Scientist: A tyrosine with a proline close on either side marks this site on a bacterial cupin type-2 domain-containing protein. We have a 73-residue minibinder against it.

The target sequence is MHDNEASATAPLQSFILTLPGPEVPYFPILSPPQSVTMRSGLVTLQMGGSVGEHSTKDNEEILVILEGAGEVEAAGYGRRPVKAGQVVFIPPATVHNVYNTDAAPLRYVFIVARAV

The starting binder is QKKYSREELDRLFEIAAESFEEMIEAVPGATPEHHVQQAEQIVENFNMSPESAEYFMRKIRRYLRRRFGGRFR

In silico complex, binder last:
């Protein structure tokens, strides 16, 4: 109906997603061009797993812990326990990692946004 | 469904590829198929016509194949 060639970067659309169960190790939630700046995904770590060391770079990041327990390690902060119901803030230029130190899956949503 | 020009699809691809590099680094354990899933969400959100989706996804798969060394089709 509205095949408009001038709308390649058409207005962003609202949407609803249902998150999958813990058998899915990673589920993308959103990223540009679906959004302007935010990137997000659902990570599920099995026992003994980690997401892998990386830096927030020019971004700031929130982790929302949905299920399970583990540890977050961040430069200048150390390695601290986390569990379901907690939110973690990671400032820019911060090398960090997330570990599942429990038998149950550790599941969290990350949201990353440009800070600098 | 919407038909996009090659120029528009190339621009969407460039934005997506830049985002994929950050996501690949942020989630090192994600498979190429997970990133393809993300691209399929983009196709859906932009309501692409079959022809536009085919063009866009071909560029995405080629990009991911080079990035991951051809581990998927």
């Amino acid at each position: 109906m509205h095949d408009n060639e001038a709308s390649a970067t058409a207005p962003l659309q609202s949407f609803i997603l249902t998150l999958p169960g813990p058998e899915v190790p990673y589920f993308p939630i959103l990223s540009p061009p679906q959004s302007v700046t935010m990137r997000s995904g659902l990570v599920t770590l099995q026992m003994g797993g980690s997401v892998g060391e990386h830096s927030t770079k020019d971004n700031e990041e929130i982790l929302v812990i949905l299920e399970g327990a583990g540890e977050v390690e961040a430069a200048g902060y150390g390695r601290r326990p986390v569990k379901a119901g907690q939110v973690v803030f990671i400032p820019p230029a911060t090398v960090h990692n997330v570990y599942n130190t429990d038998a149950a899956p550790l599941r969290y949503v990350f949201i990353v946004a440009r800070a600098v | 469904q919407k038909k996009y020009s090659r120029e528009e699809l190339d621009r969407l691809f460039e934005i997506a590829a830049e985002s994929f590099e950050e996501m690949i680094e942020a989630v090192p354990g994600a498979t190429p198929e997970h990133h393809v899933q993300q691209a399929e969400q983009i196709v859906e959100n932009f309501n692409m016509s079959p022809e536009s989706a085919e063009y866009f996804m071909r560029k995405i798969r080629r990009y991911l194949r080079r990035r991951f060394g051809g581990r998927f089709r």

Colleague: All the structures and binding effects here come from computation, not measurement. Each design is compared with the baseline, the best binder so far.

Scientist: Binder Asn45, in helix 2, makes a backbone hydrogen bond to target Gln13. Is Asn45Thr bad news for binding?

Colleague: Neither good nor bad, by prediction, so the baseline stays. Threonine instead rests against target Gln34 and hydrogen-bonds to it, probably an even trade of polar contacts.

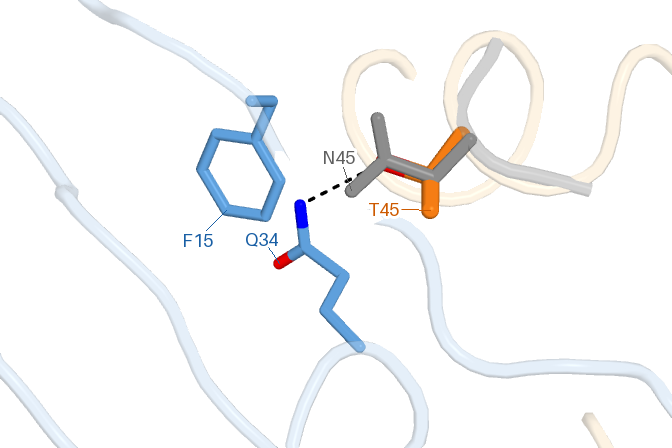
Asn45Thr beside target Phe15 and Gln34, with the old side chain gray, the new one orange and target residues blue. Throughout, dashed lines are the polar contacts of just the one model drawn; the text counts only contacts that most of the models share.

Scientist: Binder Lys3, in a loop, has no lasting contact, while Leu12 in helix 1 lies against target Pro33. Is Lys3Asn with Leu12Met a tighter or looser binder?

Colleague: Neither; predicted affinity about matches the baseline, which stands. Asn3 makes no lasting contact either. Met12 keeps Pro33 and reaches target Ala10, so another greasy side chain seems acceptable there.

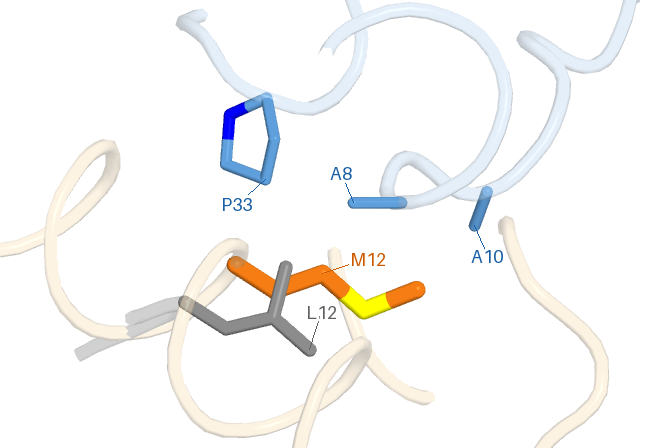
Leu12Met with target Ala8, Ala10 and Pro33.

Scientist: Binder Ala26, in helix 1, only grazes target Val51 and His54. Tell me whether Ala26Asn affects binding.

Colleague: It seems to: predicted binding improves, and this becomes the baseline. Asparagine settles against target Phe110, plausibly filling space that alanine leaves empty.

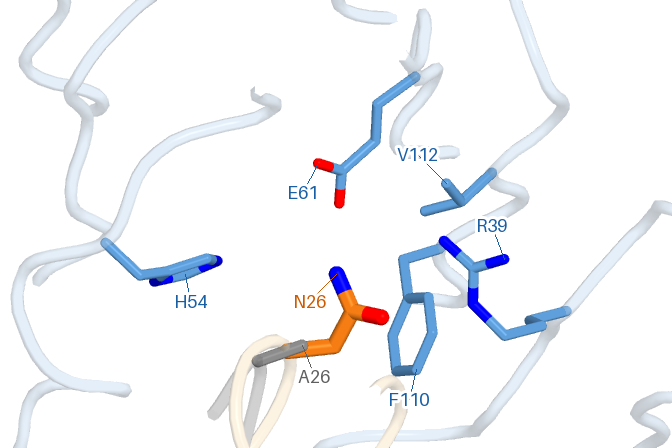
Ala26Asn with target Arg39, His54, Glu61, Phe110 and Val112.

Scientist: Binder His34, in helix 2, leans on that tyrosine, target Tyr26, and hydrogen-bonds to its backbone. Suppose I say His34Asn would impair recognition. True?

Colleague: Not true; recognition is predicted to improve, so Asn34 joins Asn26 in the baseline. It touches both target Tyr26 and Pro28. The smaller amide may fit more easily along this strand.

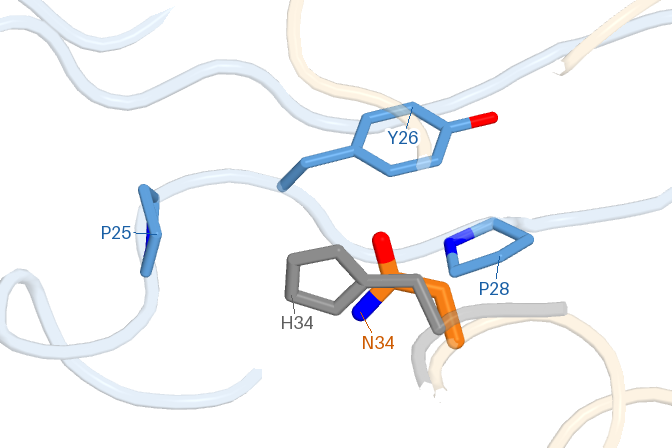
His34Asn with target Pro25, Tyr26 and Pro28.

Scientist: Next to Asn34, binder His35 also touches target Pro28. Is binding enhanced by Asn34Met with His35Ile?

Colleague: No, the prediction is diminished binding, and neither swap is kept. Met34 holds only target Tyr26, and Ile35 has no lasting contact. Both let go of Pro28, which may be the cost, though the blame can't be divided.

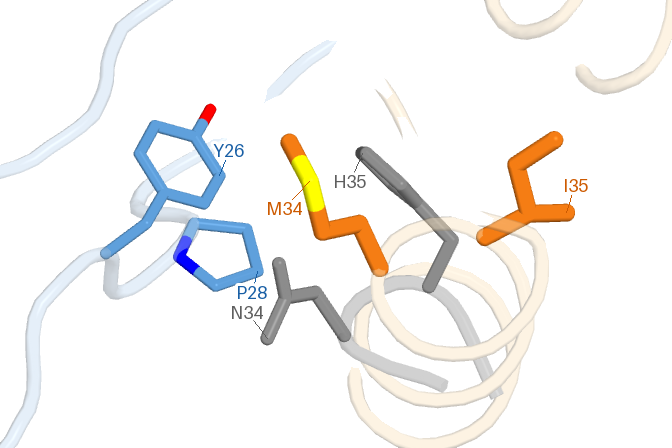
Asn34Met and His35Ile with target Tyr26 and Pro28.

Scientist: In helix 1, binder Glu8 just brushes target Ala8, and Glu22 forms a salt bridge with target Arg39. Up, down or flat after Glu8Leu with Glu22Asn?

Colleague: Down, as modelled, so both are dropped. Leu8 merely skims target Thr9. Asn22 still touches Arg39 but has no charge to pair with it. The lost salt bridge is the likelier cause, though it isn't tested alone.

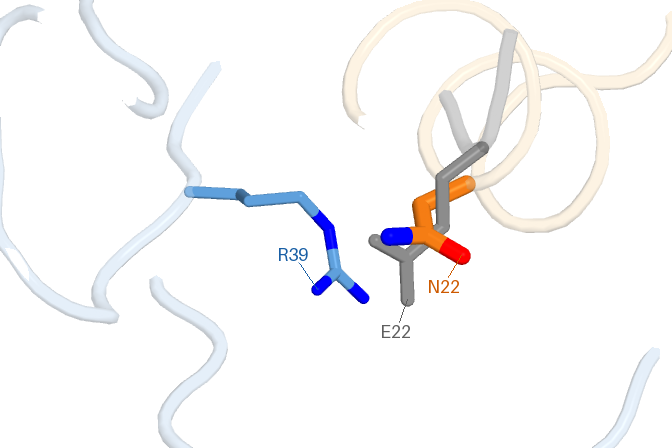
Glu22Asn with target Arg39.

Scientist: Binder Gly29, in the loop between helices 1 and 2, has no lasting contact. Asn45 now touches target Phe15 and hydrogen-bonds to target Gln34. Is Gly29Met with Asn45Gln bad news?

Colleague: No, it's predicted to be good news, and both enter the baseline. Met29 reaches a hydrophobic patch of target Pro25, Leu45 and Val51, while Gln45 keeps asparagine's contacts. Covering that patch is a plausible reason, but the pair shares the credit.

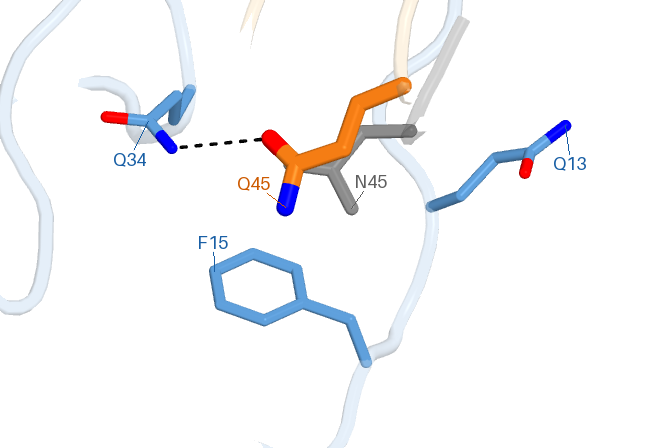
Asn45Gln with target Gln13, Phe15 and Gln34.

Scientist: Binder Met23, in helix 1, rests on target Pro28 and Arg39. Is Met23Glu tighter or looser?

Colleague: Looser, by prediction, so methionine stays. Glutamate turns to target Tyr26 and hydrogen-bonds to it, while binder Glu22 loses its salt bridge to Arg39. A charge probably serves poorly where methionine offers nonpolar packing, even with an arginine nearby.

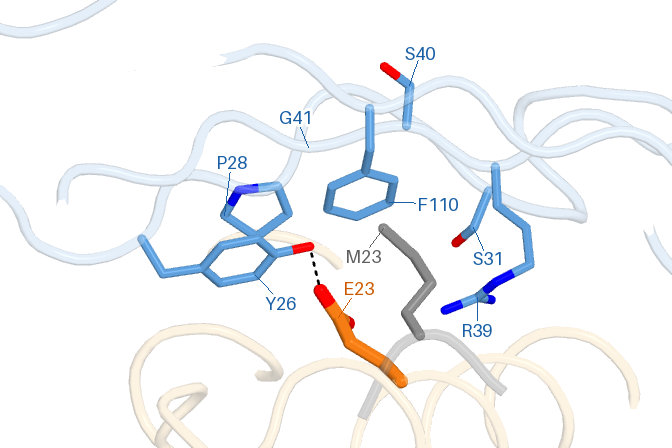
Met23Glu with target Tyr26, Pro28, Ser31, Arg39, Ser40, Gly41 and Phe110.

Scientist: Binder Ile15, in helix 1, sits against target Pro32 and Pro33. Does Ile15Pro affect binding?

Colleague: It seems to: predicted binding weakens greatly, and the swap is discarded. Pro15 still touches both prolines, but binder Ser19, Met23 and Asn34 all lose packing. Proline lacks the backbone NH a helix needs, so it may distort helix 1.

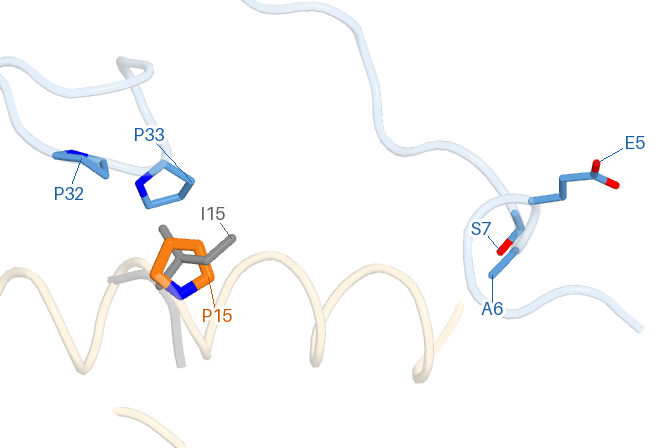
Ile15Pro with target Glu5, Ala6, Ser7, Pro32 and Pro33.

Scientist: Binder Leu12 touches target Pro33, and Gln41 in helix 2 grazes target Leu17, Ile29 and Gln34. Leu12Arg with Gln41Arg would impair recognition: true?

Colleague: True, predicted recognition is badly impaired, and the baseline stands. Arg12 hardly reaches target Ala10 or Pro33. Arg41 lies across target Leu17, Phe27 and Pro28 and hydrogen-bonds to the Pro28 backbone, while binder Met23 and Asn34 come off that proline. Long charged side chains may suit neither nonpolar spot.

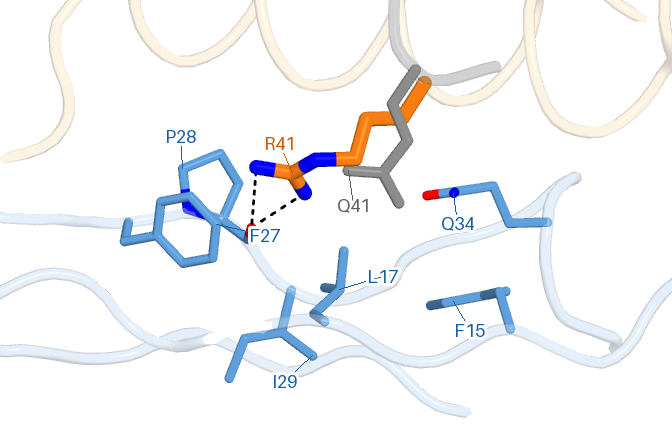
Gln41Arg with target Phe15, Leu17, Phe27, Pro28, Ile29 and Gln34.

Scientist: Binder Ser19, in helix 1, touches target Pro32 and hydrogen-bonds to its backbone. Is binding enhanced by Ser19Ala?

Colleague: No, it's essentially unaltered in the prediction, so serine stays. Alanine keeps the packing without the hydrogen bond, which suggests that bond adds little overall.

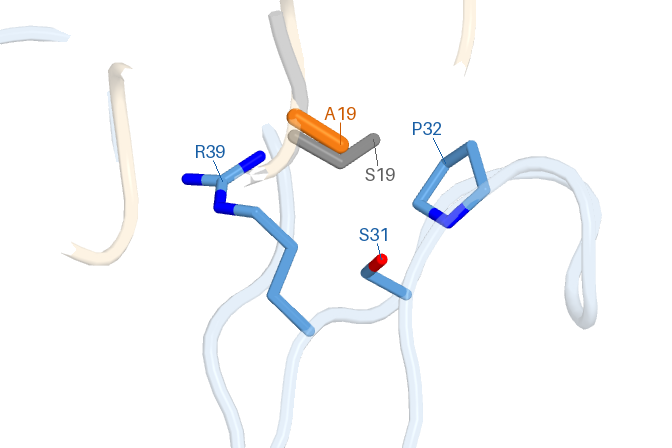
Ser19Ala with target Ser31, Pro32 and Arg39.

Scientist: Binder His35 now contacts both target Tyr26 and Pro28. Up, down or flat after His35Phe?

Colleague: Predicted binding goes down, so histidine remains. Phenylalanine finds no lasting contact, and binder Met23 and Asn34 slip off Pro28. Isoleucine also loses contact here, so histidine's polarity or particular shape may matter.

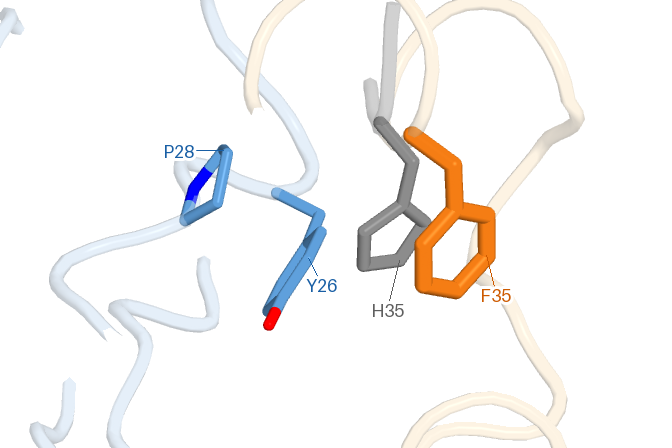
His35Phe with target Tyr26 and Pro28.

Scientist: Binder Phe20, in helix 1, only skims target Ser31. Is Phe20Trp bad news?

Colleague: Yes, the prediction is weaker binding, and it isn't kept. Tryptophan skims Ser31 too, so its own contacts don't explain this. The larger ring may nudge its neighbors, since binder Met23 loses target Pro28 and the binder's loop loses target Gly52.

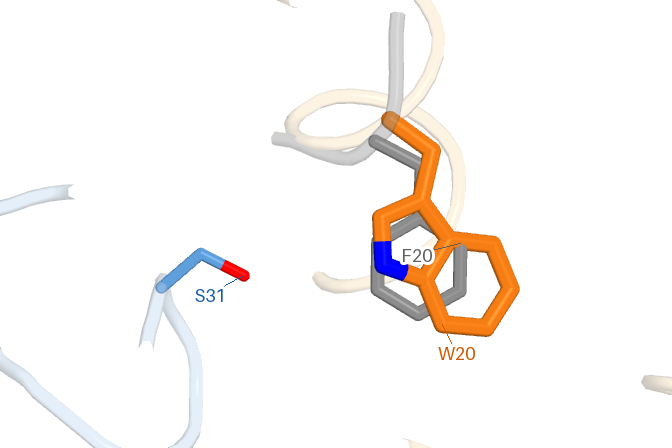
Phe20Trp with target Ser31.

Scientist: Binder Ile15 covers target Pro32 and Pro33, and Glu25, further along helix 1, forms a salt bridge with target Lys57. Is Ile15Ala with Glu25Ala tighter or looser?

Colleague: Looser, as computed, so both are dropped. Ala15 reaches only Pro33, and Ala25 scarcely meets target His54 or Lys57. Binder Glu22 loses its salt bridge too. Reduced packing, lost charge pairing or both could be responsible.

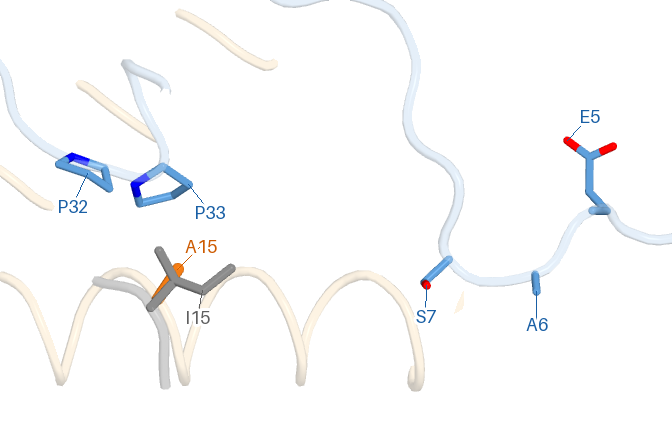
Ile15Ala with target Glu5, Ala6, Ser7, Pro32 and Pro33.

Scientist: Back to binder Gln41, which lightly touches target Leu17, Ile29 and Gln34. Tell me whether Gln41Arg alone affects binding.

Colleague: It seems to: predicted binding weakens, so glutamine stays. Arginine gains target Leu17 and a hydrogen bond to the target Pro28 backbone, but again binder Met23 and Asn34 lose Pro28, and His35 loses target Tyr26. It may displace better contacts than it makes. The drop is smaller than with Leu12Arg included, suggesting that swap has its own cost.

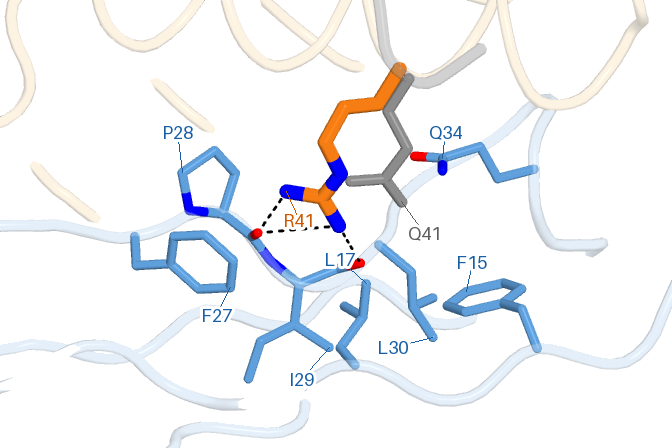
Gln41Arg with target Phe15, Leu17, Phe27, Pro28, Ile29, Leu30 and Gln34.

Scientist: In the present baseline, binder Asn26 touches target Phe110, hydrogen-bonds to target Glu61 and makes a backbone hydrogen bond to target His54. Asn26Val would impair recognition: true?

Colleague: True, and severely, by prediction, so asparagine stays. Valine keeps His54 and Phe110 and adds target Val112, but cannot hydrogen-bond to Glu61. Alanine can't either and also trails asparagine, so that glutamate probably needs a polar partner.

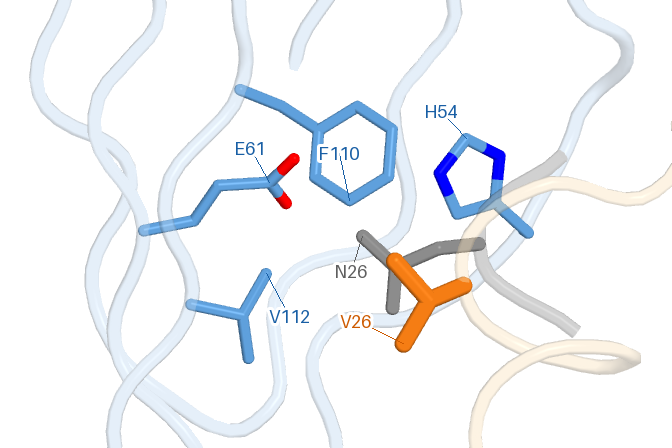
Asn26Val with target His54, Glu61, Phe110 and Val112.

Scientist: Binder Ala16, in helix 1, just brushes target Pro32 and Pro33. Is binding enhanced by Ala16Phe?

Colleague: No, predicted binding is greatly diminished, and alanine remains. The ring gains no real hold on either proline, while binder Asn26 loses its bond to target His54 and Met23 loses target Pro28. The bulk may shift helix 1, though the local contacts don't show how.

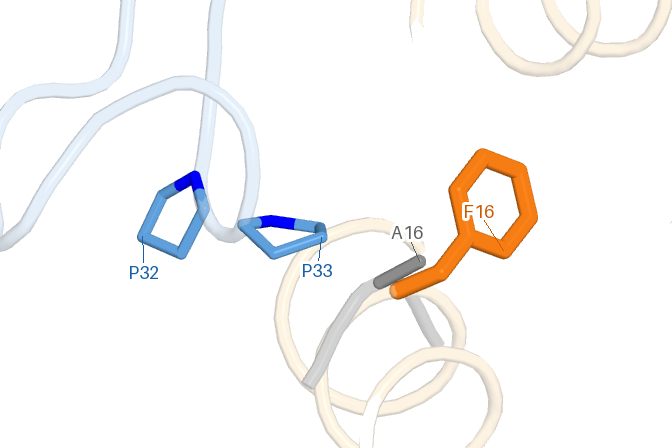
Ala16Phe with target Pro32 and Pro33.

Scientist: Which design is best overall?

Colleague: The one carrying Ala26Asn, Gly29Met, His34Asn and Asn45Gln. It is predicted to bind far better than the start, with a confidently modelled interface.

Its sequence is QKKYSREELDRLFEIAAESFEEMIENVPMATPENHVQQAEQIVEQFNMSPESAEYFMRKIRRYLRRRFGGRFR

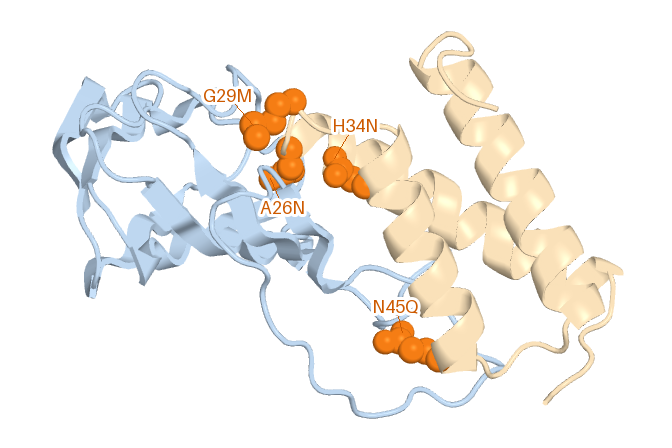
The final complex, with the target pale blue, the binder pale orange and side chains that differ from the start as orange spheres.

Scientist: So what does this target want from a binder?

Colleague: The predictions favor nonpolar side chains on its prolines: binder Leu12, Ile15 and Phe46 around target Pro32 and Pro33, and Met23 on target Pro28. In the binder's loop, Val27 covers target Tyr26 and Phe110, and Met29 covers target Pro25, Leu45 and Val51.

They also favor well-placed polar groups: binder Asn26 for target Glu61, Asn34 and His35 along target Tyr26 and Pro28, and Gln38 and Gln45 for target Gln34. Binder Glu22 and Glu25 pair with target Arg39 and Lys57, though neither is tested alone. Binder position 19 accepts serine or alanine.

On the binder, the predictions argue against proline at 15, extra bulk at 16 or 20, charged replacements at 12, 23 or 41, and purely hydrophobic side chains at 26 or 35. Above all, they favor keeping the packing around target Tyr26 and Pro28, which most of the weaker designs disturb even when they gain contacts elsewhere.